Client: The target is a lysozyme inhibitor LprI-like N-terminal domain-containing protein from Gammaproteobacteria.

Target sequence: MESVFKAVCVAALLATGVAHADVGREEGLDEAVRQFAAKVEAEWQQCLKNPNTRTTKDSDLCLLSMVRASNERVEEKYQEKMVTAQHMAEHPDSFATYETVPSLLKDSQALWKQYVKADCDGIYAESAAGTARSGYALFCRYKHALHRLRALDEWL

Starting minibinder: SEARRRRAAEFGLPPGQENGPPLTPQDREDKKLLAKLLKEWKAANPEKKDEQSLIDFLFRVSKQYPDADFDLADAFPLFN

Predicted complex (target, then binder):
Amino acid sequence: MESVFKAVCVAALLATGVAHADVGREEGLDEAVRQFAAKVEAEWQQCLKNPNTRTTKDSDLCLLSMVRASNERVEEKYQEKMVTAQHMAEHPDSFATYETVPSLLKDSQALWKQYVKADCDGIYAESAAGTARSGYALFCRYKHALHRLRALDEWL
Amino acid sequence: SEARRRRAAEFGLPPGQENGPPLTPQDREDKKLLAKLLKEWKAANPEKKDEQSLIDFLFRVSKQYPDADFDLADAFPLFN
């Protein structure tokens, strides 16, 4: 995330008591994503420093572990949000029903997966002449997973 | 271009070499092997369409072929 973009969003949200509460929750959720990212990126760097990490396949396995971990975190958060969505659908309030929320969340997740594949396959294709393409495409998937964690936090 | 340079710098690649070293004949042979293994796996597992299943497959074939230098990301464009 661009530091200027983050600073602008944080400054705007600190202006009111309601915005203060929203910023506190938002910063807590954002902190959790940053802590997860710091952990898996540290693991990636340690994997790259391993003397047995010598080939494209070896470095791809390092990145693949990070992609796997971040995708598992996304799926975990998605399932947590789906439980909430299903509960809302089963418990309408006096003024509203929420029966479509589970299907919309499901559609959102499916479309996100399709978008990530298209975007990262595009990154792979534009770098086709060299061996760096694999790292770029895998890291692309990782970055999308981090963005999706934040997007899912916007739900429910 | 700046985004491509930044990306390359994260991977330790100098300016003007953002794609890294070129592919070798051995890289092409390893690519053919991976494509073959993927095709066979997809035929045996037609219900597995998610990328996590693909990732599990890539870990397995990497262990099965320790001497092959697979470009593991190559499997993703080949996977539905």

Consultant: Every structure and outcome here is a computed prediction rather than a measurement.

Client: Binder L58 touches target L64, and binder L72 touches target K57, D60 and L61. With L58F and L72F, is binding tightened or loosened?

Consultant: Greatly loosened, the predictions say. F58 keeps its partner, while F72 trades target D60 for L64. The rings may be too bulky, though either could be responsible. The starting design remains the template, our best so far.

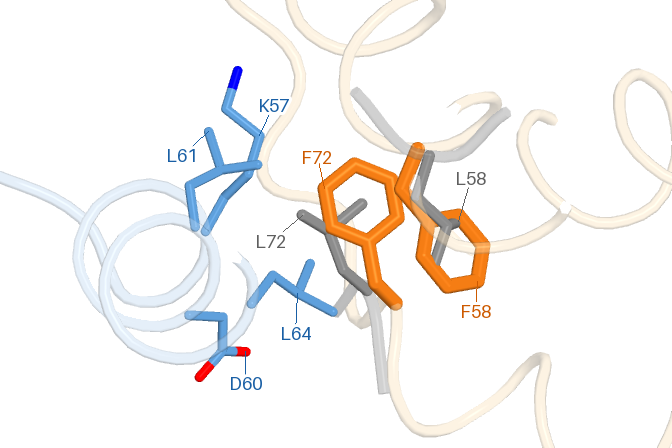
L72F and L58F beside target K57, D60, L61 and L64, with old side chains gray, new ones orange and target residues blue. Here and below, any dashes link polar atoms that lie close in one sampled model; the discussion ignores those that don't recur across predictions.

Client: Binder F11 rests on target L63, G135, Y136 and F139, while binder N19 pairs backbones with target T131 and A132. How do F11L and N19D change binding?

Consultant: They boost predicted binding sharply, making this the template. L11 reaches target W44, D19 keeps the backbone pairing, and binder E10 gains a salt bridge to target K143. Leucine may fit this hydrophobic patch better, but neither swap is isolated.

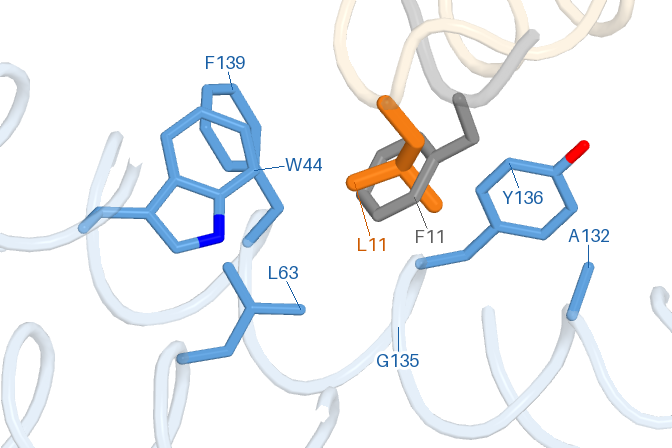
F11L among target W44, L63, G135, Y136 and F139.

Client: Binder D74, in helix 4, touches and hydrogen-bonds to target Y124. What happens to affinity with D74Y?

Consultant: Predicted affinity rises, and the swap is kept. Y74 lies against target Y124 without the hydrogen bond, suggesting that aromatic packing is worth more here.

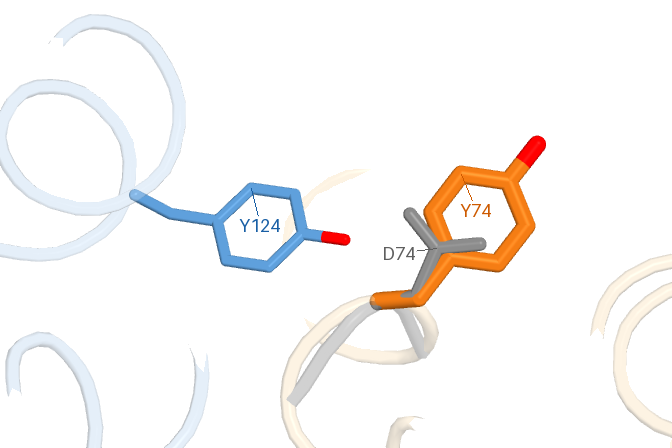
D74Y beside target Y124.

Client: Binder E10, in helix 1, touches target F139 and pairs with K143. Is the E10L variant stronger or weaker than the template?

Consultant: Weaker, as modelled, so E10 stays. Leucine keeps target F139 but loses K143, and probably suits this partly polar spot less well.

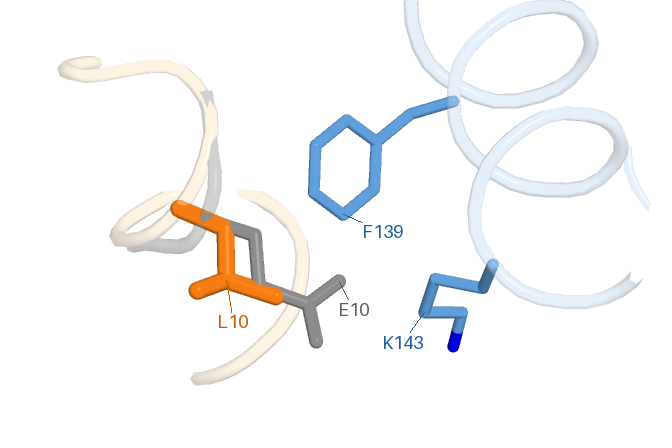
E10L beside target F139 and K143.

Client: Binder loop residues A68 and D69 both hydrogen-bond to target K57. Do A68K and D69L do anything to binding?

Consultant: Not really; the pair is predicted neutral and isn't kept. K68 retains its backbone bond, while L69 gives up its bond and touches target T55, perhaps an even trade.

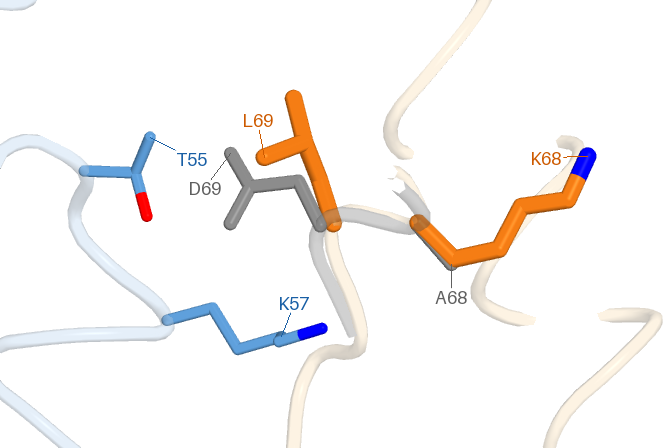
D69L and A68K near target T55 and K57, with the old binder laid onto the new pose.

Client: Binder E10 contacts target F139 and K143, and binder P77 touches target D121. Do E10Q and P77T tighten or loosen binding?

Consultant: Seemingly neither, by prediction, so the template stands. Q10 loses the salt bridge but hydrogen-bonds to target H20 and E26, and T77 adds target Y124. These gains may offset the loss.

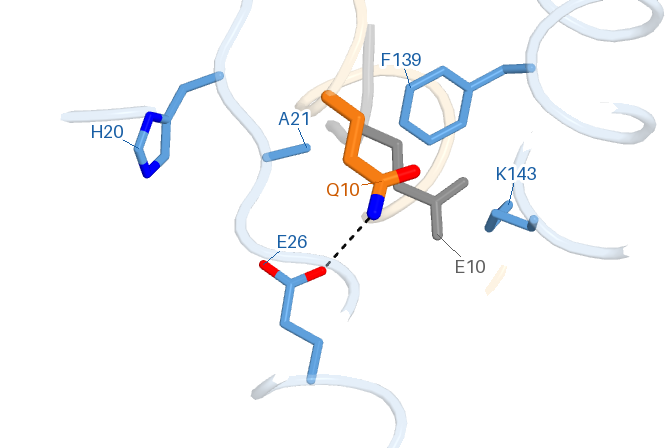
E10Q with target H20, E26, F139 and K143, with the old binder laid onto the new pose.

Client: Binder P66 grazes target K57. Binder F76 nestles against target L64, L138 and R141, its backbone bonding to K117. How do P66D and F76N change binding?

Consultant: They erode predicted binding and are dropped. D66 remains peripheral, while N76 merely brushes target Y124. Losing the ring's packing is the likelier cause, though the swaps come together.

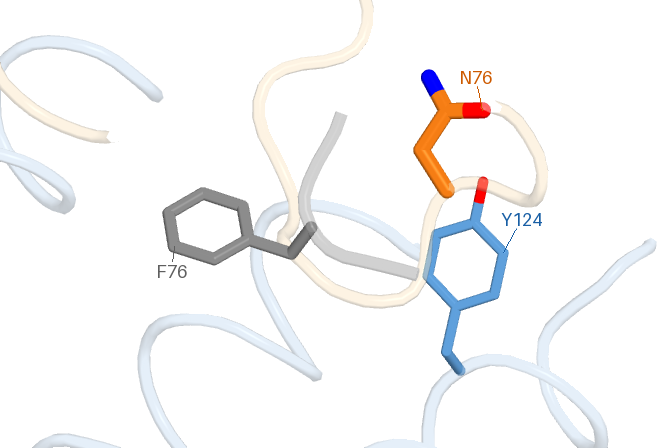
F76N near target Y124, with the old binder laid onto the new pose.

Client: Binder K31, in helix 2, hydrogen-bonds to target Y124 near positively charged R133. Binder P77 touches target D121. How does affinity respond to K31M with P77T?

Consultant: Predicted affinity rises, and both join the template. M31 only skims target Y124 and R133, while T77 adds packing against Y124. Relief of charge repulsion is plausible, especially as the earlier P77T variant shows no gain, but neither swap appears alone.

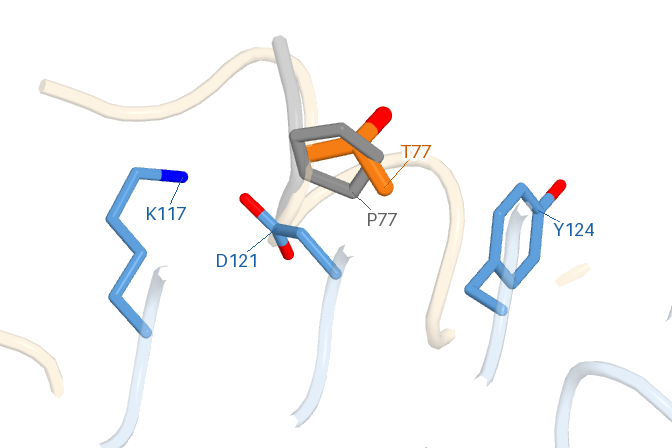
P77T beside target K117, D121 and Y124.

Client: Binder S62 touches target K57 and L61, and binder F70 also leans on K57. Do S62M and F70P make a stronger or weaker binder?

Consultant: A far weaker one, by prediction, so both are dropped. No reliable pose emerges, so contacts can't explain it. Methionine might crowd the interface, or proline distort the loop.

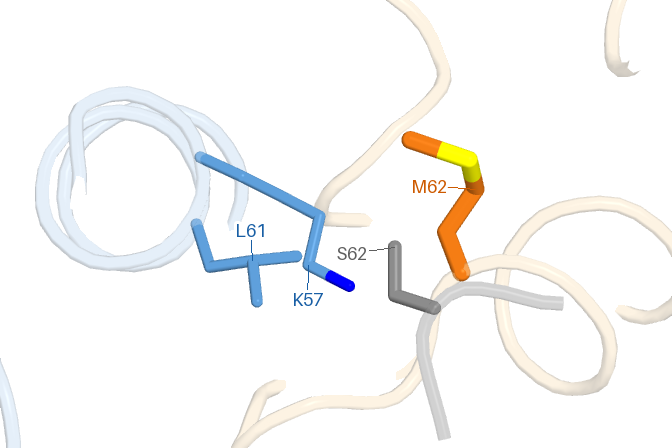
S62M near target K57 and L61, with the variant laid onto the earlier design's pose.

Client: Binder Q52 hydrogen-bonds to target R68 and N71, and binder F79's backbone to target K117. Do Q52S and F79D affect binding at all?

Consultant: Not appreciably, as computed, and the template stands. S52 loses steady contact, but binder E51 picks up target N71, perhaps compensating. D79 preserves the backbone bond.

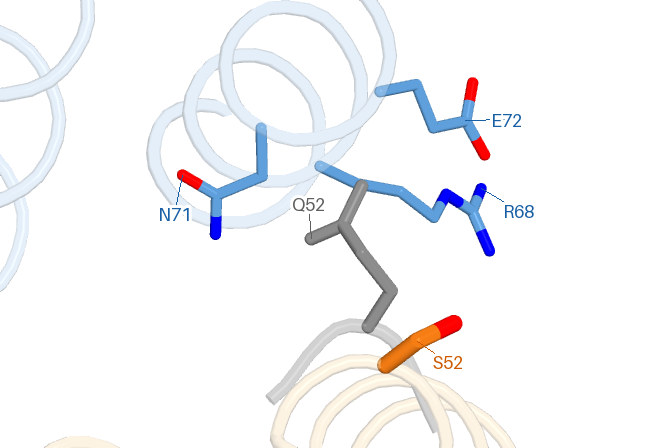
Q52S near target R68, N71 and E72.

Client: Binder R7 lies against target I123 and Y136 and forms a salt bridge with E126. With R7N, is binding tightened or loosened?

Consultant: Neither, judging by the prediction, so R7 stays. N7 keeps target Y136 and hydrogen-bonds to K143. New packing by binder R4 and A8 may help replace the bridge.

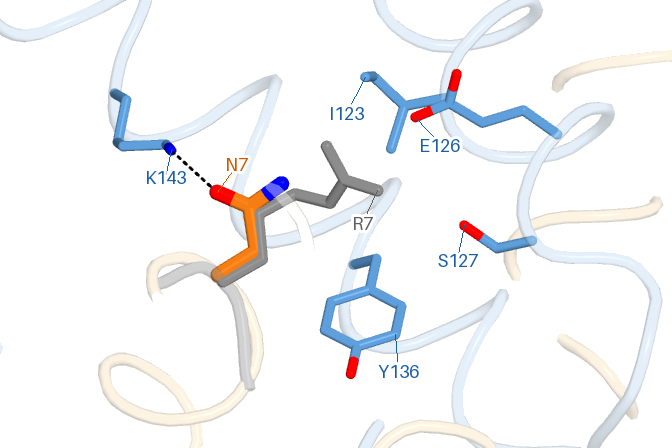
R7N among target I123, E126, Y136 and K143.

Client: Binder R7 still has those partners, and binder I55, in helix 3, touches target L64 and R68. What do R7G and I55L do to binding?

Consultant: They erode it in the model, and neither is kept. G7 hardly reaches target Y136, and nearby binder E10, L11 and L13 lose contacts, while L55 retains its partners. Glycine may loosen helix 1, though I55L could contribute.

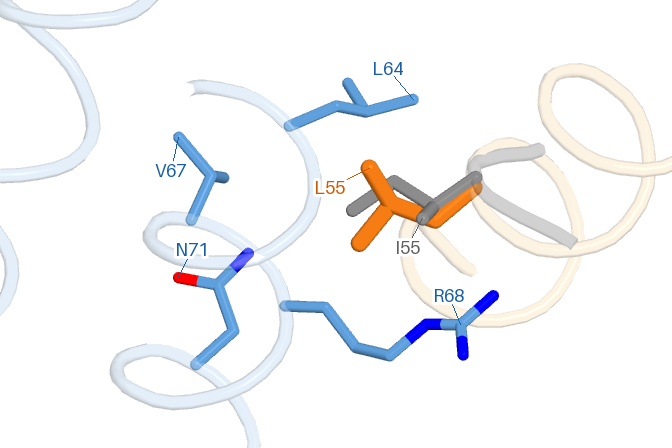
I55L beside target L64, V67, R68 and N71.

Client: Binder A68 bonds to target K57 through its backbone. What happens to affinity with A68K alone?

Consultant: Predicted affinity holds steady, and A68 stays. The bond persists, presumably because it needs no particular side chain.

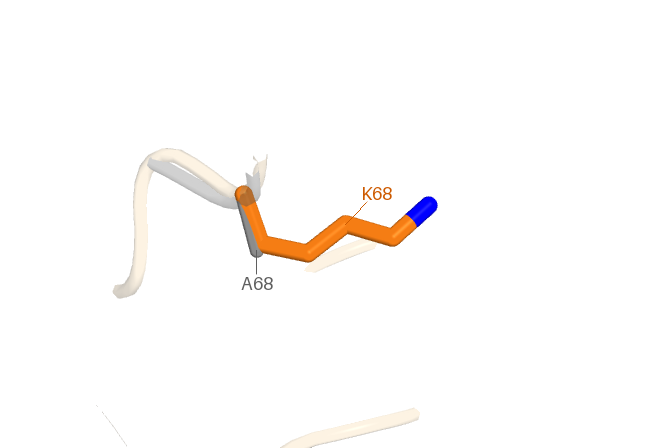
A68K, with no target residue close enough to be drawn.

Client: Binder D69 bonds to target K57's backbone, and binder T77 touches target D121 and Y124. Is the variant with D69F and T77V stronger or weaker?

Consultant: Predicted weaker, so it is set aside. F69 shifts to target T56 and T131, V77 keeps its packing, and binder L23 loses target G130 and R133. The ring may displace that neighboring loop, but the swaps' effects can't be separated.

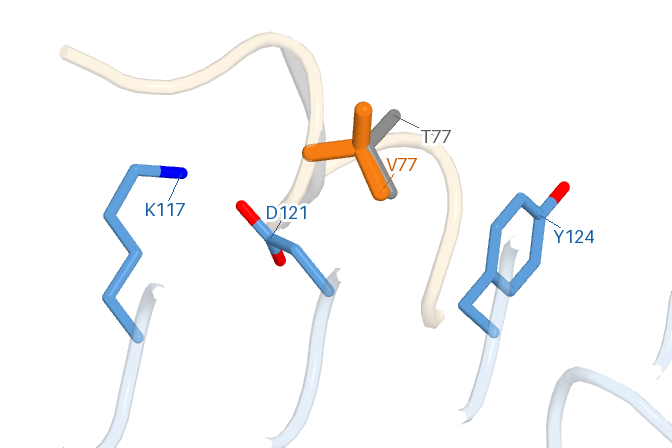
T77V beside target K117, D121 and Y124.

Client: Binder Q52 bonds to target R68 and N71, and binder D56 forms a salt bridge with R68. Do Q52H and D56W do anything to binding?

Consultant: Not really; the prediction is neutral, and the template stands. H52 touches target E72, while W56 finds no lasting partner. Those polar links seem dispensable.

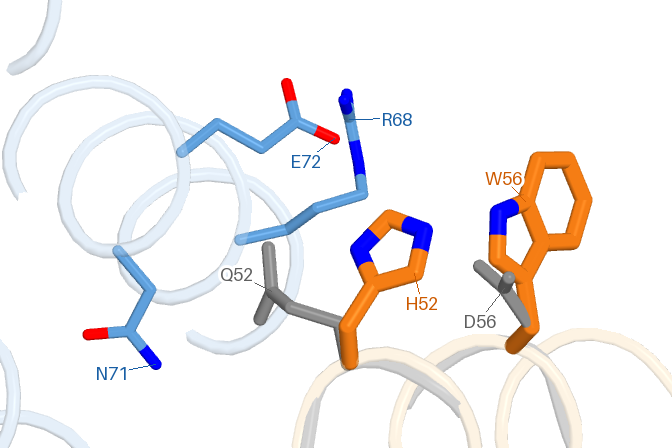
Q52H and D56W near target R68, N71 and E72.

Client: Binder L58, in helix 3, rests on target L64. Does L58W tighten or loosen binding?

Consultant: It loosens predicted binding greatly, so L58 stays. W58 contacts target K57 and L61 instead, and binder Q52 loses target R68. As with the earlier phenylalanine variant, a large ring may fit poorly.

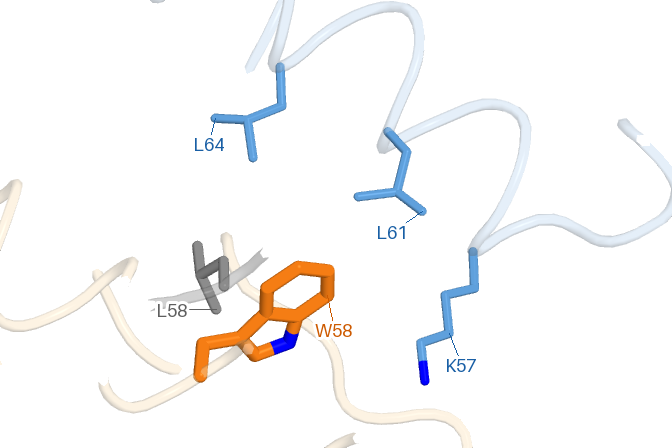
L58W beside target K57, L61 and L64.

Client: Which design is best overall?

Consultant: The one carrying F11L, N19D, K31M, D74Y and P77T. It is predicted to bind far better than the start, with a confidently modelled interface.

Final sequence: SEARRRRAAELGLPPGQEDGPPLTPQDREDMKLLAKLLKEWKAANPEKKDEQSLIDFLFRVSKQYPDADFDLAYAFTLFN

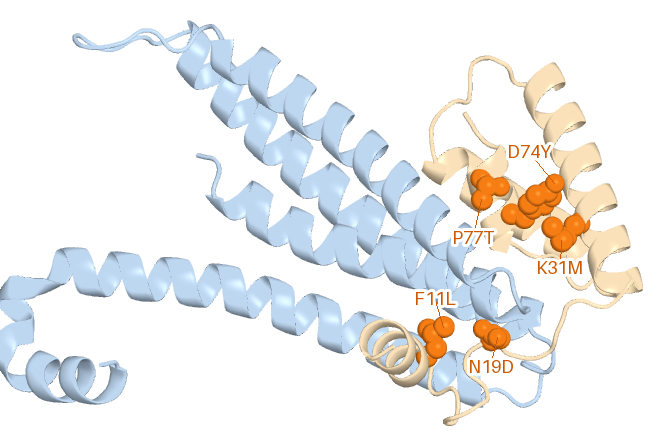
The final complex, with the target pale blue, the binder pale orange and side chains that differ from the start as orange spheres.

Client: What does this target want from a binder?

Consultant: The predictions favor well-sized hydrophobic side chains: binder L11 against target W44, Y136 and F139; binder I55, L58, F59 and L72 around target L61 and L64; and aromatics at binder 74 and 76, facing target Y124 and L138 respectively. Backbone bonds to target K57, K117, T131 and A132 complete the interface.

They also favor glutamate over leucine at binder 10, near target K143, and possibly an uncharged residue at binder 31, near target R133. Binder positions 52, 56, 68 and 79 tolerate the swaps tried. Avoid tryptophan at binder 58. Paired swaps warn, less certainly, against phenylalanine at 58, 69 or 72, glycine at 7, methionine at 62, proline at 70 and losing the ring at 76.